# Side-chain changes in a minibinder against an NADPH-dependent FMN reductase-like domain-containing protein

Target sequence: MLVVGIGGTVSPASSSDRALRTALEEAARLGAETRMFSGDCLKRLPMYDPTTTVRSPWARELVEALRECSGVVLSSAAYHGSVPGMLKNALDYAEDLAGDDRTYLSGRPVGCIAVARGWQAGVQTLSTLRTIVHALRGWPTPYGCVVNTADSAAGCGVAAAREGLCTVAGEVVYAARVFSHRERSGTAAG

Starting minibinder: GYEKLYEEVSKLLRKSDLKENKQIVRTLYQLLKETKDEKDRFFIQAALQYAIADVFWRIIILKH

Modelled complex:
């Protein structure tokens, strides 16, 4: 079972990347294989172009990982009231799955993580992520995690959000197993 | 304010059964109807969306 993580910044010290890595480490502890597409990978993606099927090696790797995956975890910073352009561009590549049996992100639970200064920006970013996931026919898992970077050192950042990040990973892994069994059992075909 | 309502509701939903979760949905819905402040409504709506999703997932995704 493969869980794909997609993060939003190029900085190795990024709270967005650390949050994603924390959730993927928990998914791995729960028995999933994991693949992470960090900001360095996303930076290399050309602007999505629907007028051609020619793709760079980085785009082909992302598209194939999404095609194969059983679940997804998204980690997004809050940029200008929305998600970063690099993350949205990466998600646009799900259009290459339009002709698949599992179109776009169909049949895949999607965990959502928002990293923001303050609860309002974090909650707003989660809402945007869920809208994008729904538009891509994915299944946003019930709990989305806000990593509030504005909190004091005693209760701030990725460390303070660990329980929530593990909850996101757990919901994705659990739902991915449920969805996979329903597809193979033939009862989901009825 | 309701800035932390989302996290408070998430803790309750993780520790409660389906009947309690349905009651949480009803309570949040009534709170939203009674609240005029736009910022407060924003946080209540976010918590309500999560609570509804949790109930829906328990009914549809979890085996009967």
């Amino acid at each position: 079972m493969l869980v794909v993580g997609i993060g939003g910044t190029v900085s190795p010290a990024s709270s967005s990347d650390r949050a994603l890595r924390t959730a993927l480490e928990e998914a791995a502890r729960l028995g999933a294989e994991t693949r992470m597409f960090s900001g360095d990978c996303l930076k290399r993606l050309p602007m999505y172009d629907p007028t051609t099927t020619v793709r760079s090696p980085w785009a082909r790797e992302l598209v194939e990982a999404l095609r194969e995956c059983s679940g997804v975890v998204l980690s997004s910073a809050a940029y200008h009231g929305s998600v970063p352009g690099m993350l949205k561009n990466a998600l646009d590549y799900a259009e290459d799955l339009a002709g698949d049996d599992r179109t776009y992100l169909s049949g895949r639970p999607v965990g959502c993580i928002a990293v923001a200064r303050g609860w309002q920006a974090g909650v707003q970013t989660l809402s945007t992520l869920r809208t994008i996931v729904h538009a891509l026919r994915g299944w946003p898992t019930p709990y989305g995690c806000v990593v509030n970077t504005a909190d004091s050192a005693a209760g701030c950042g990725v460390a303070a959000a660990r329980e929530g990040l593990c909850t996101v990973a757990g919901e994705v892994v659990y739902a991915a197993r449920v969805f996979s069994h329903r597809e193979r059992s033939g009862t989901a075909a009825g | 304010g309701y800035e932390k309502l989302y996290e408070e509701v998430s803790k309750l939903l993780r520790k409660s059964d389906l009947k309690e979760n349905k009651q949480i949905v009803r309570t949040l819905y009534q709170l939203l109807k009674e609240t005029k402040d736009e910022k407060d409504r924003f946080f209540i709506q976010a918590a309500l969306q999560y609570a509804i999703a949790d109930v829906f997932w328990r009914i549809i995704i979890l085996k009967h």

All structures and binding effects described here were predicted by computation, not measured.

## D54W + L62A

The first candidate, D54W + L62A, had a weaker modelled interaction than the starting design, which remained the template. In binder helix 3, W54 lay against the target's P142 and E171, where aspartate had only grazed P142. Alanine, however, gave up leucine's contact with target Y174. Either change could have been responsible.

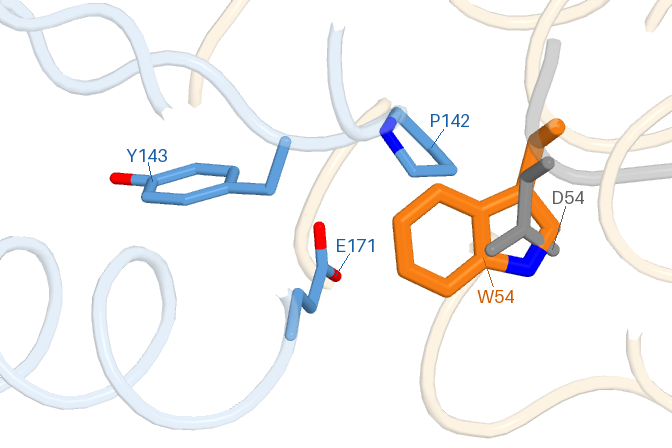
D54W beside target P142, Y143 and E171, with the old side chain gray, the new one orange and target residues blue. These views use one predicted model apiece and draw its polar contacts as dashes; the text goes by what most predictions agree on, which may be fewer bonds.

## Y6R + Y50M

With Y6R + Y50M, the modelled interaction became far weaker, and no reliable binding arrangement emerged. Y6, in binder helix 1, had rested against target V123, L126 and G144, hydrogen-bonding to R130 and the G144 backbone. Y50, in helix 3, had covered target P142 and Y143. Arginine probably suited the largely nonpolar site beside R130 poorly, although it was not tested alone.

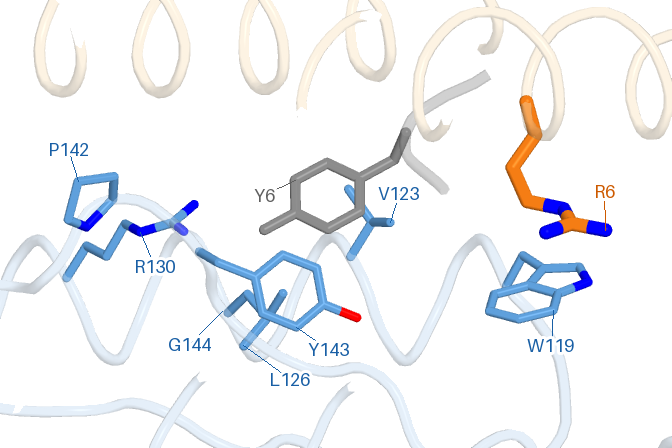
Y6R, laid onto the earlier design's pose, among target V123, L126, R130 and G144.

## K39Q + A46E + Y50Q

K39Q + A46E + Y50Q strengthened the modelled interaction and became the template. Along binder helix 3, Q39 turned a marginal contact with target Q120 into a hydrogen bond. E46 leaned on target V123, which alanine had hardly reached, and hydrogen-bonded to S127. The new polar contacts may have outweighed Q50's looser hold on target P142 and Y143.

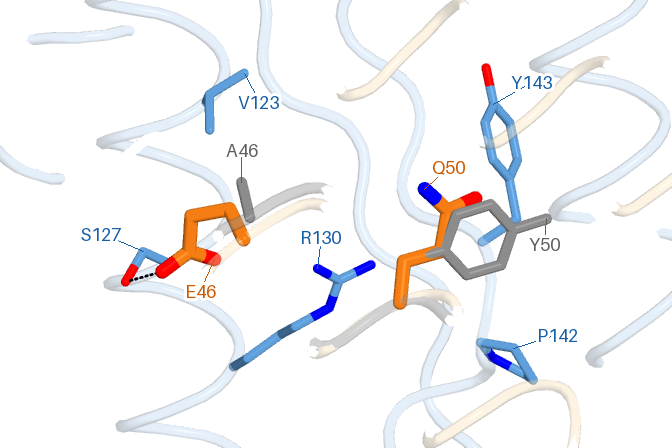
Y50Q and A46E with target V123, S127, R130, P142 and Y143.

## E7Y + F43Q

The modelled interaction weakened with E7Y + F43Q. In binder helix 1, Y7 still met target W119 but lacked glutamate's hydrogen bond to Y143. In helix 3, Q43 only brushed target Q120 and V123, which phenylalanine had covered. Both losses plausibly mattered.

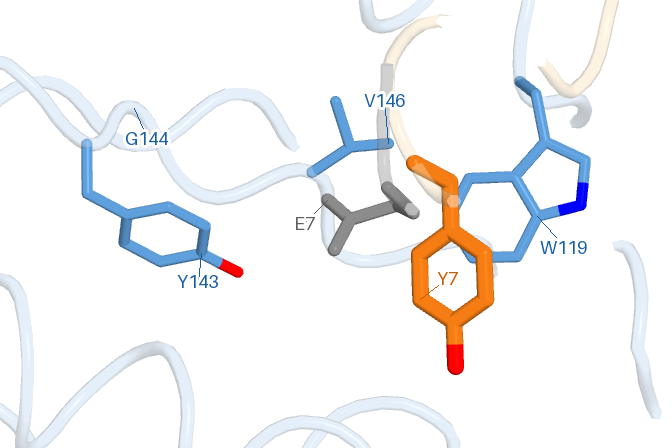
E7Y near target W119 and Y143.

## A53W

A53W alone made the modelled interaction weaker. Alanine had sat against the target's loop residue P142, whereas tryptophan reached H134 and P140 and hydrogen-bonded to the P140 backbone. The added contacts did not explain the decline, but a small side chain may fit better against P142.

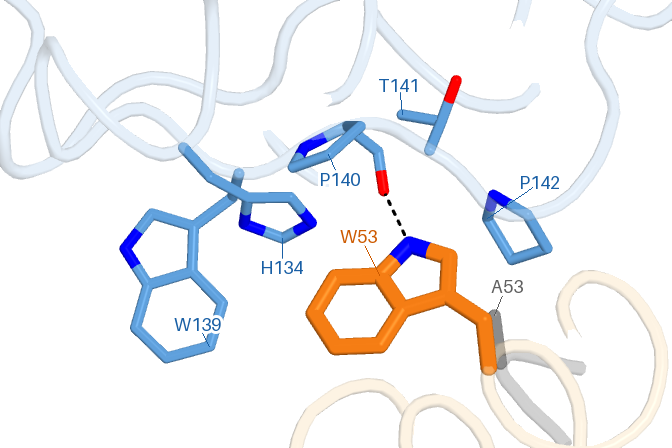
A53W with target H134, P140 and P142.

## E7D + E46L

E7D + E46L produced a much weaker modelled interaction, and the binder could not be placed with confidence. Aspartate shortened the side chain that had reached target W119 and Y143, while leucine could not reproduce E46's hydrogen bond to target S127. Disturbing polar contacts on both helices may have been the cause.

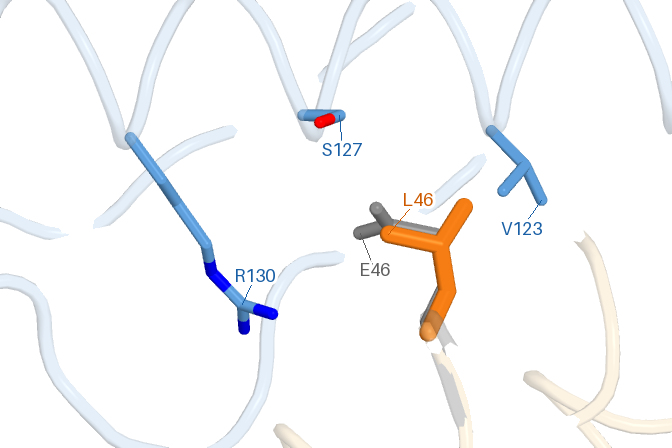
E46L beside target V123, S127 and R130.

## Q50N + F56Y + L62M

For Q50N + F56Y + L62M, the modelled interaction was far weaker. Contacts offered little explanation, since these helix 3 positions kept their partners. N50 skimmed target P142 and Y143, now also R130, while Y56 stayed against W139 and M62 against Y174.

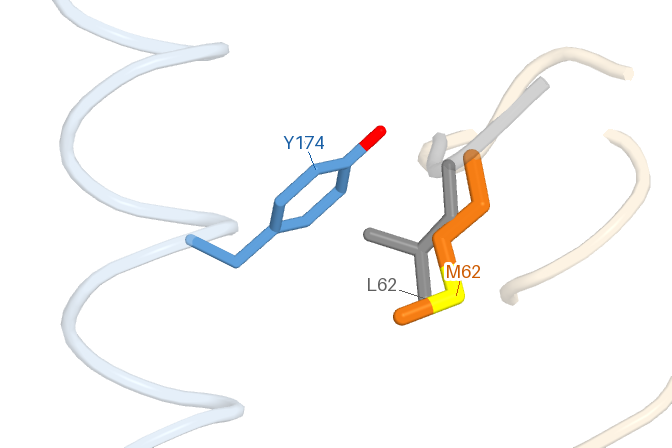
L62M against target Y174.

## A53S + W57F

A53S + W57F gave a stronger modelled interaction and was carried forward. Serine preserved the contact with target P142. The smaller ring at binder position 57 kept target W139 and P142, exchanging P140, T141 and A175 for E171. Elsewhere, target R130 lost its hydrogen bond to binder Y6 but gained one to Q49 and a salt bridge to E46. The pair may have let helix 3 settle more favorably.

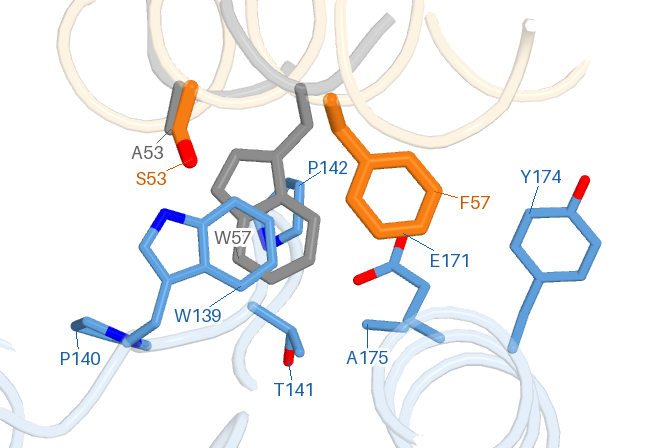
W57F and A53S with target W139, P142, E171 and A175.

## L62F

A weaker modelled interaction followed L62F. Leucine had touched only target Y174, and phenylalanine added E171, A175 and a backbone hydrogen bond to Y174. Yet binder F57 shifted from target E171 to T141, and binder H64 lost its hydrogen bond to target R182. The ring may have gained contacts at its neighbors' expense.

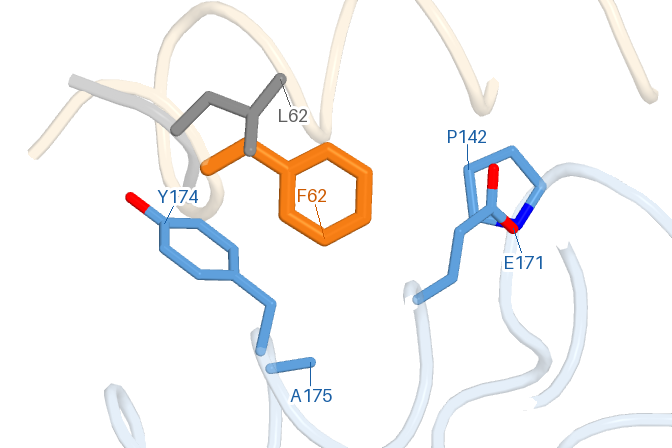
L62F among target E171, Y174 and A175.

## F56M + F57M + L62A

F56M + F57M + L62A sharply weakened the modelled interaction. M56 no longer held target W139, M57 retained only P142, and A62 fell short of Y174. Binder I61 also left target F179. Together, the changes removed much of the hydrophobic contact at the end of helix 3, a likely reason for the decline.

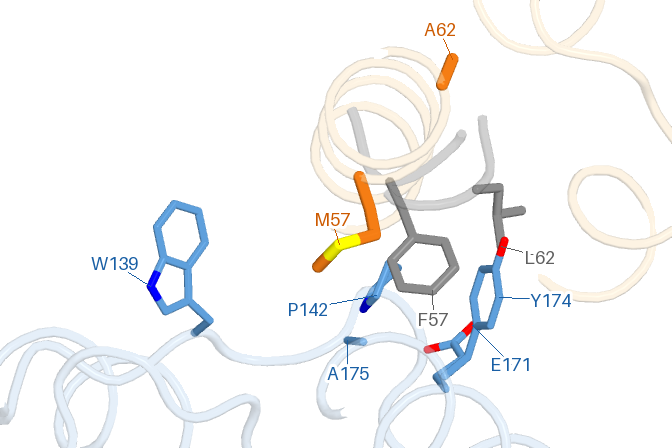
F57M and L62A facing target W139, P142, E171 and Y174.

## K4Q + S10G

The modelled interaction grew stronger with K4Q + S10G, which became the template. In binder helix 1, glutamine lay against target W119 as lysine had, while glycine made less contact with target Y143 than serine. The contacts did not account for the gain.

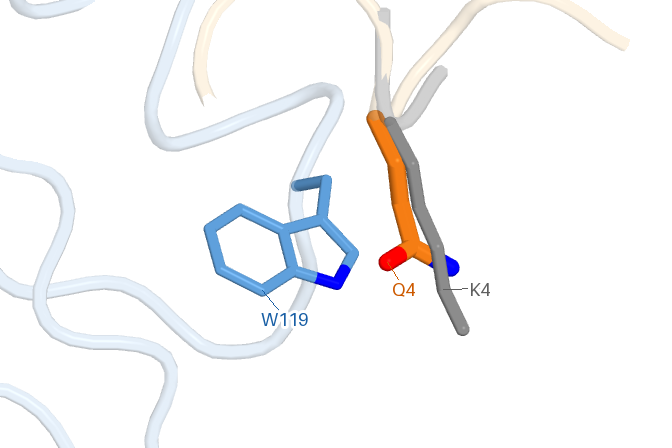
K4Q next to target W119.

## D54S

D54S strengthened the modelled interaction and was retained. The binder's aspartate had been close to target E171, pairing two negative charges. Serine only lightly touched target P142, so relief of repulsion was the likely benefit; binder I61 also gained target Y174. Tryptophan had removed the same charge earlier, but its bulk or the accompanying L62A may have masked any gain.

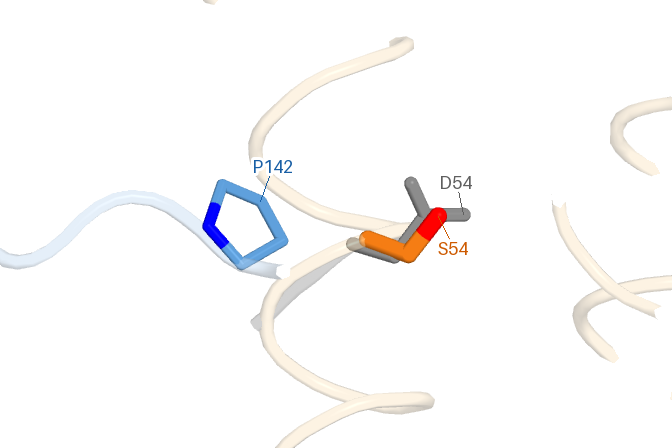
D54S near target P142.

## R14H

With R14H, the modelled interaction became weaker. From binder helix 1, arginine had stretched across target E163 and T167, forming a salt bridge with E163. The shorter, mostly neutral histidine only grazed T167, suggesting that reach and charge both mattered.

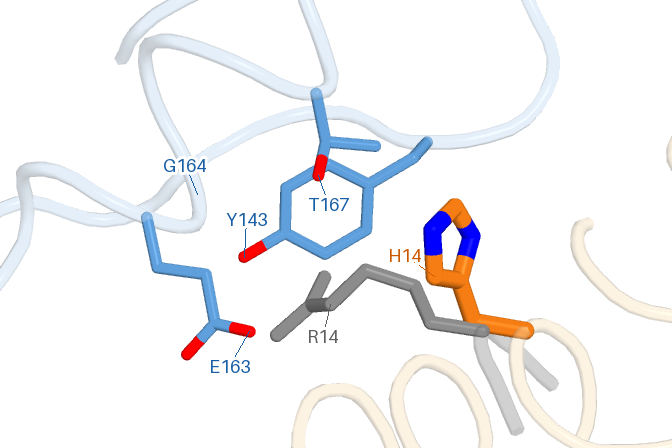
R14H opposite target E163 and T167.

## Q49V

Q49V weakened the modelled interaction. Both side chains at this helix 3 position lay against target R130, so the contacts left the result unexplained. Valine's lower helix propensity, or its nonpolar surface beside a charge, may have contributed.

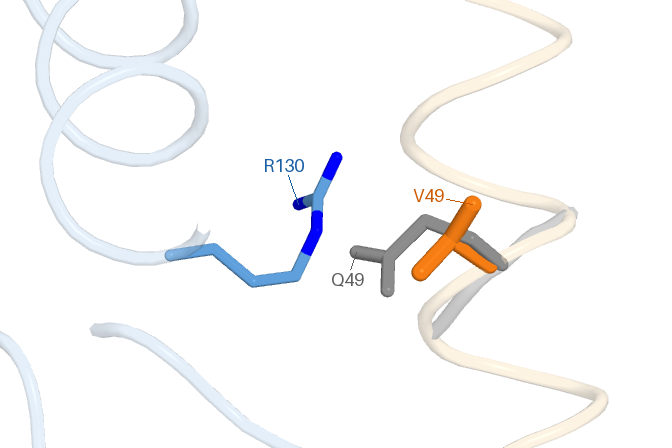
Q49V beside target R130.

## E46D

The modelled interaction was far weaker after E46D. Aspartate kept the contact with target V123 and the salt bridge to R130, but lost S127 and its hydrogen bond. Binder F42 also left target S127, and binder Y6 left target Y143. Charge alone appeared insufficient without glutamate's extra methylene.

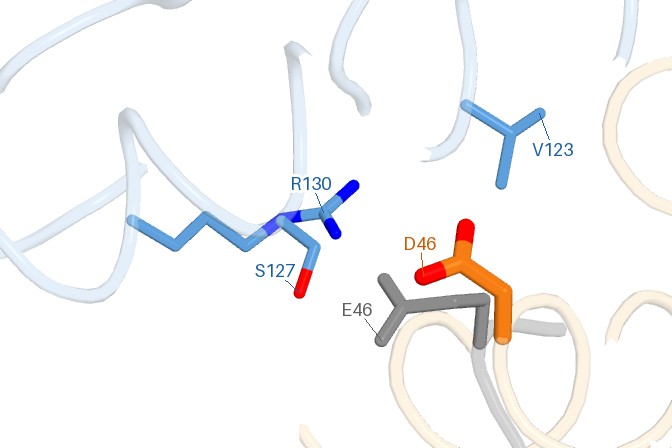
E46D with target V123, S127 and R130.

## R14Q

R14Q gave a weaker modelled interaction. Glutamine made only glancing contact with target T167 and E171, and the salt bridge to E163 disappeared. As with histidine, the result pointed to a need for a long, positive side chain.

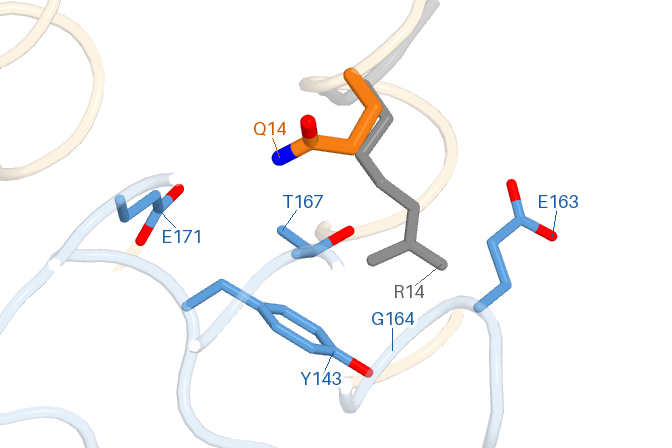
R14Q near target E163, T167 and E171.

## Q39S + E46R

Q39S + E46R left the modelled interaction much weaker. Serine lost an already faint contact with target Q120. R46 still touched target V123 and hydrogen-bonded to S127, but replaced the salt bridge with a positive charge near R130. That reversal was the likelier cause, though it was not isolated.

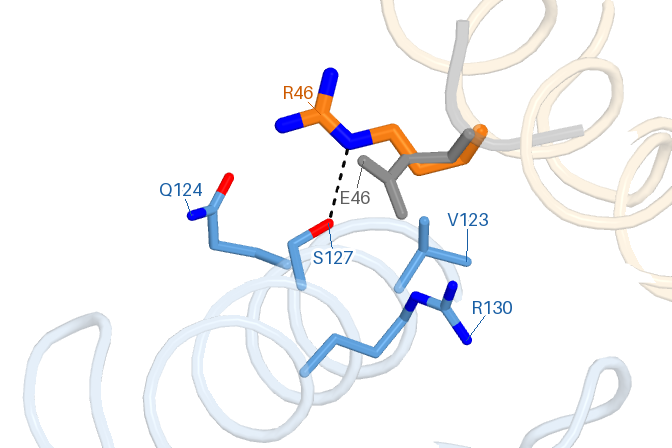
E46R among target V123, S127 and R130.

## E46R + F57M + H64N

With E46R + F57M + H64N, the modelled interaction weakened greatly. R46 hydrogen-bonded to target Q124 instead of S127 and again lacked the R130 salt bridge. M57 kept target P142 and traded E171 for W139, while the binder's terminal N64 gained contact with target R182. Losing E46 probably contributed, since every candidate that replaced it fared far worse.

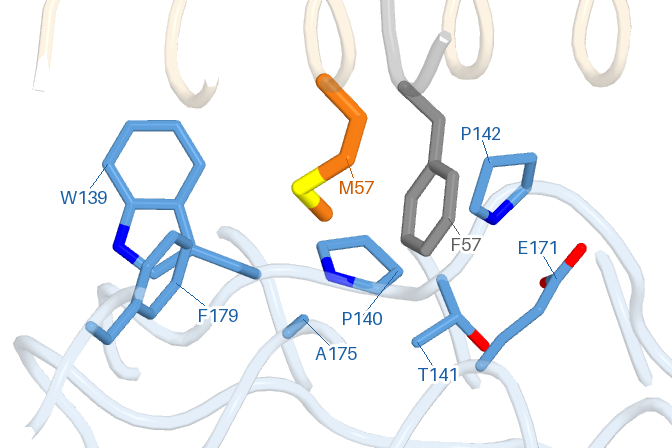
F57M with target W139, P142 and E171.

## The final design

The best design combined K4Q + S10G + K39Q + A46E + Y50Q + A53S + D54S + W57F. Its modelled interaction was far stronger than that of the starting design, and its interface was predicted with confidence.

Final sequence: GYEQLYEEVGKLLRKSDLKENKQIVRTLYQLLKETKDEQDRFFIQEALQQAISSVFFRIIILKH

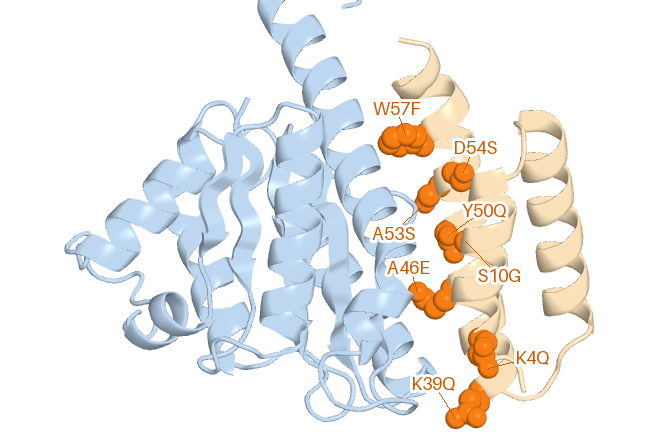
The whole final complex, with the target pale blue, the binder pale orange and side chains differing from the start as orange spheres.

## What the target wanted from a binder

The predictions favored two charge pairs with sufficient reach. Binder E46 engaged target S127 and R130 together, and binder R14 met target E163. Shortening either side chain was unfavorable, as were candidates that neutralized or reversed the charge at 46. Near target E171, a neutral serine at binder position 54 was preferred to an acid.

Hydrophobic contacts surrounded these pairs. Binder Y6, F42 and F43 covered the target helix around V123, F57 lay against target P142, and I61 and L62 met the helix bearing target Y174. Binder E7 linked target W119 with a hydrogen bond to Y143. Support for Y6, E7, F43 and F57 came from combined changes and was therefore less certain.

The predictions also favored a small residue at binder position 53, glutamine over valine at 49, and leucine at 62. Bulk added merely for more contact was best avoided: tryptophan at 53 and phenylalanine at 62 each touched more of the target, yet weakened the modelled interaction.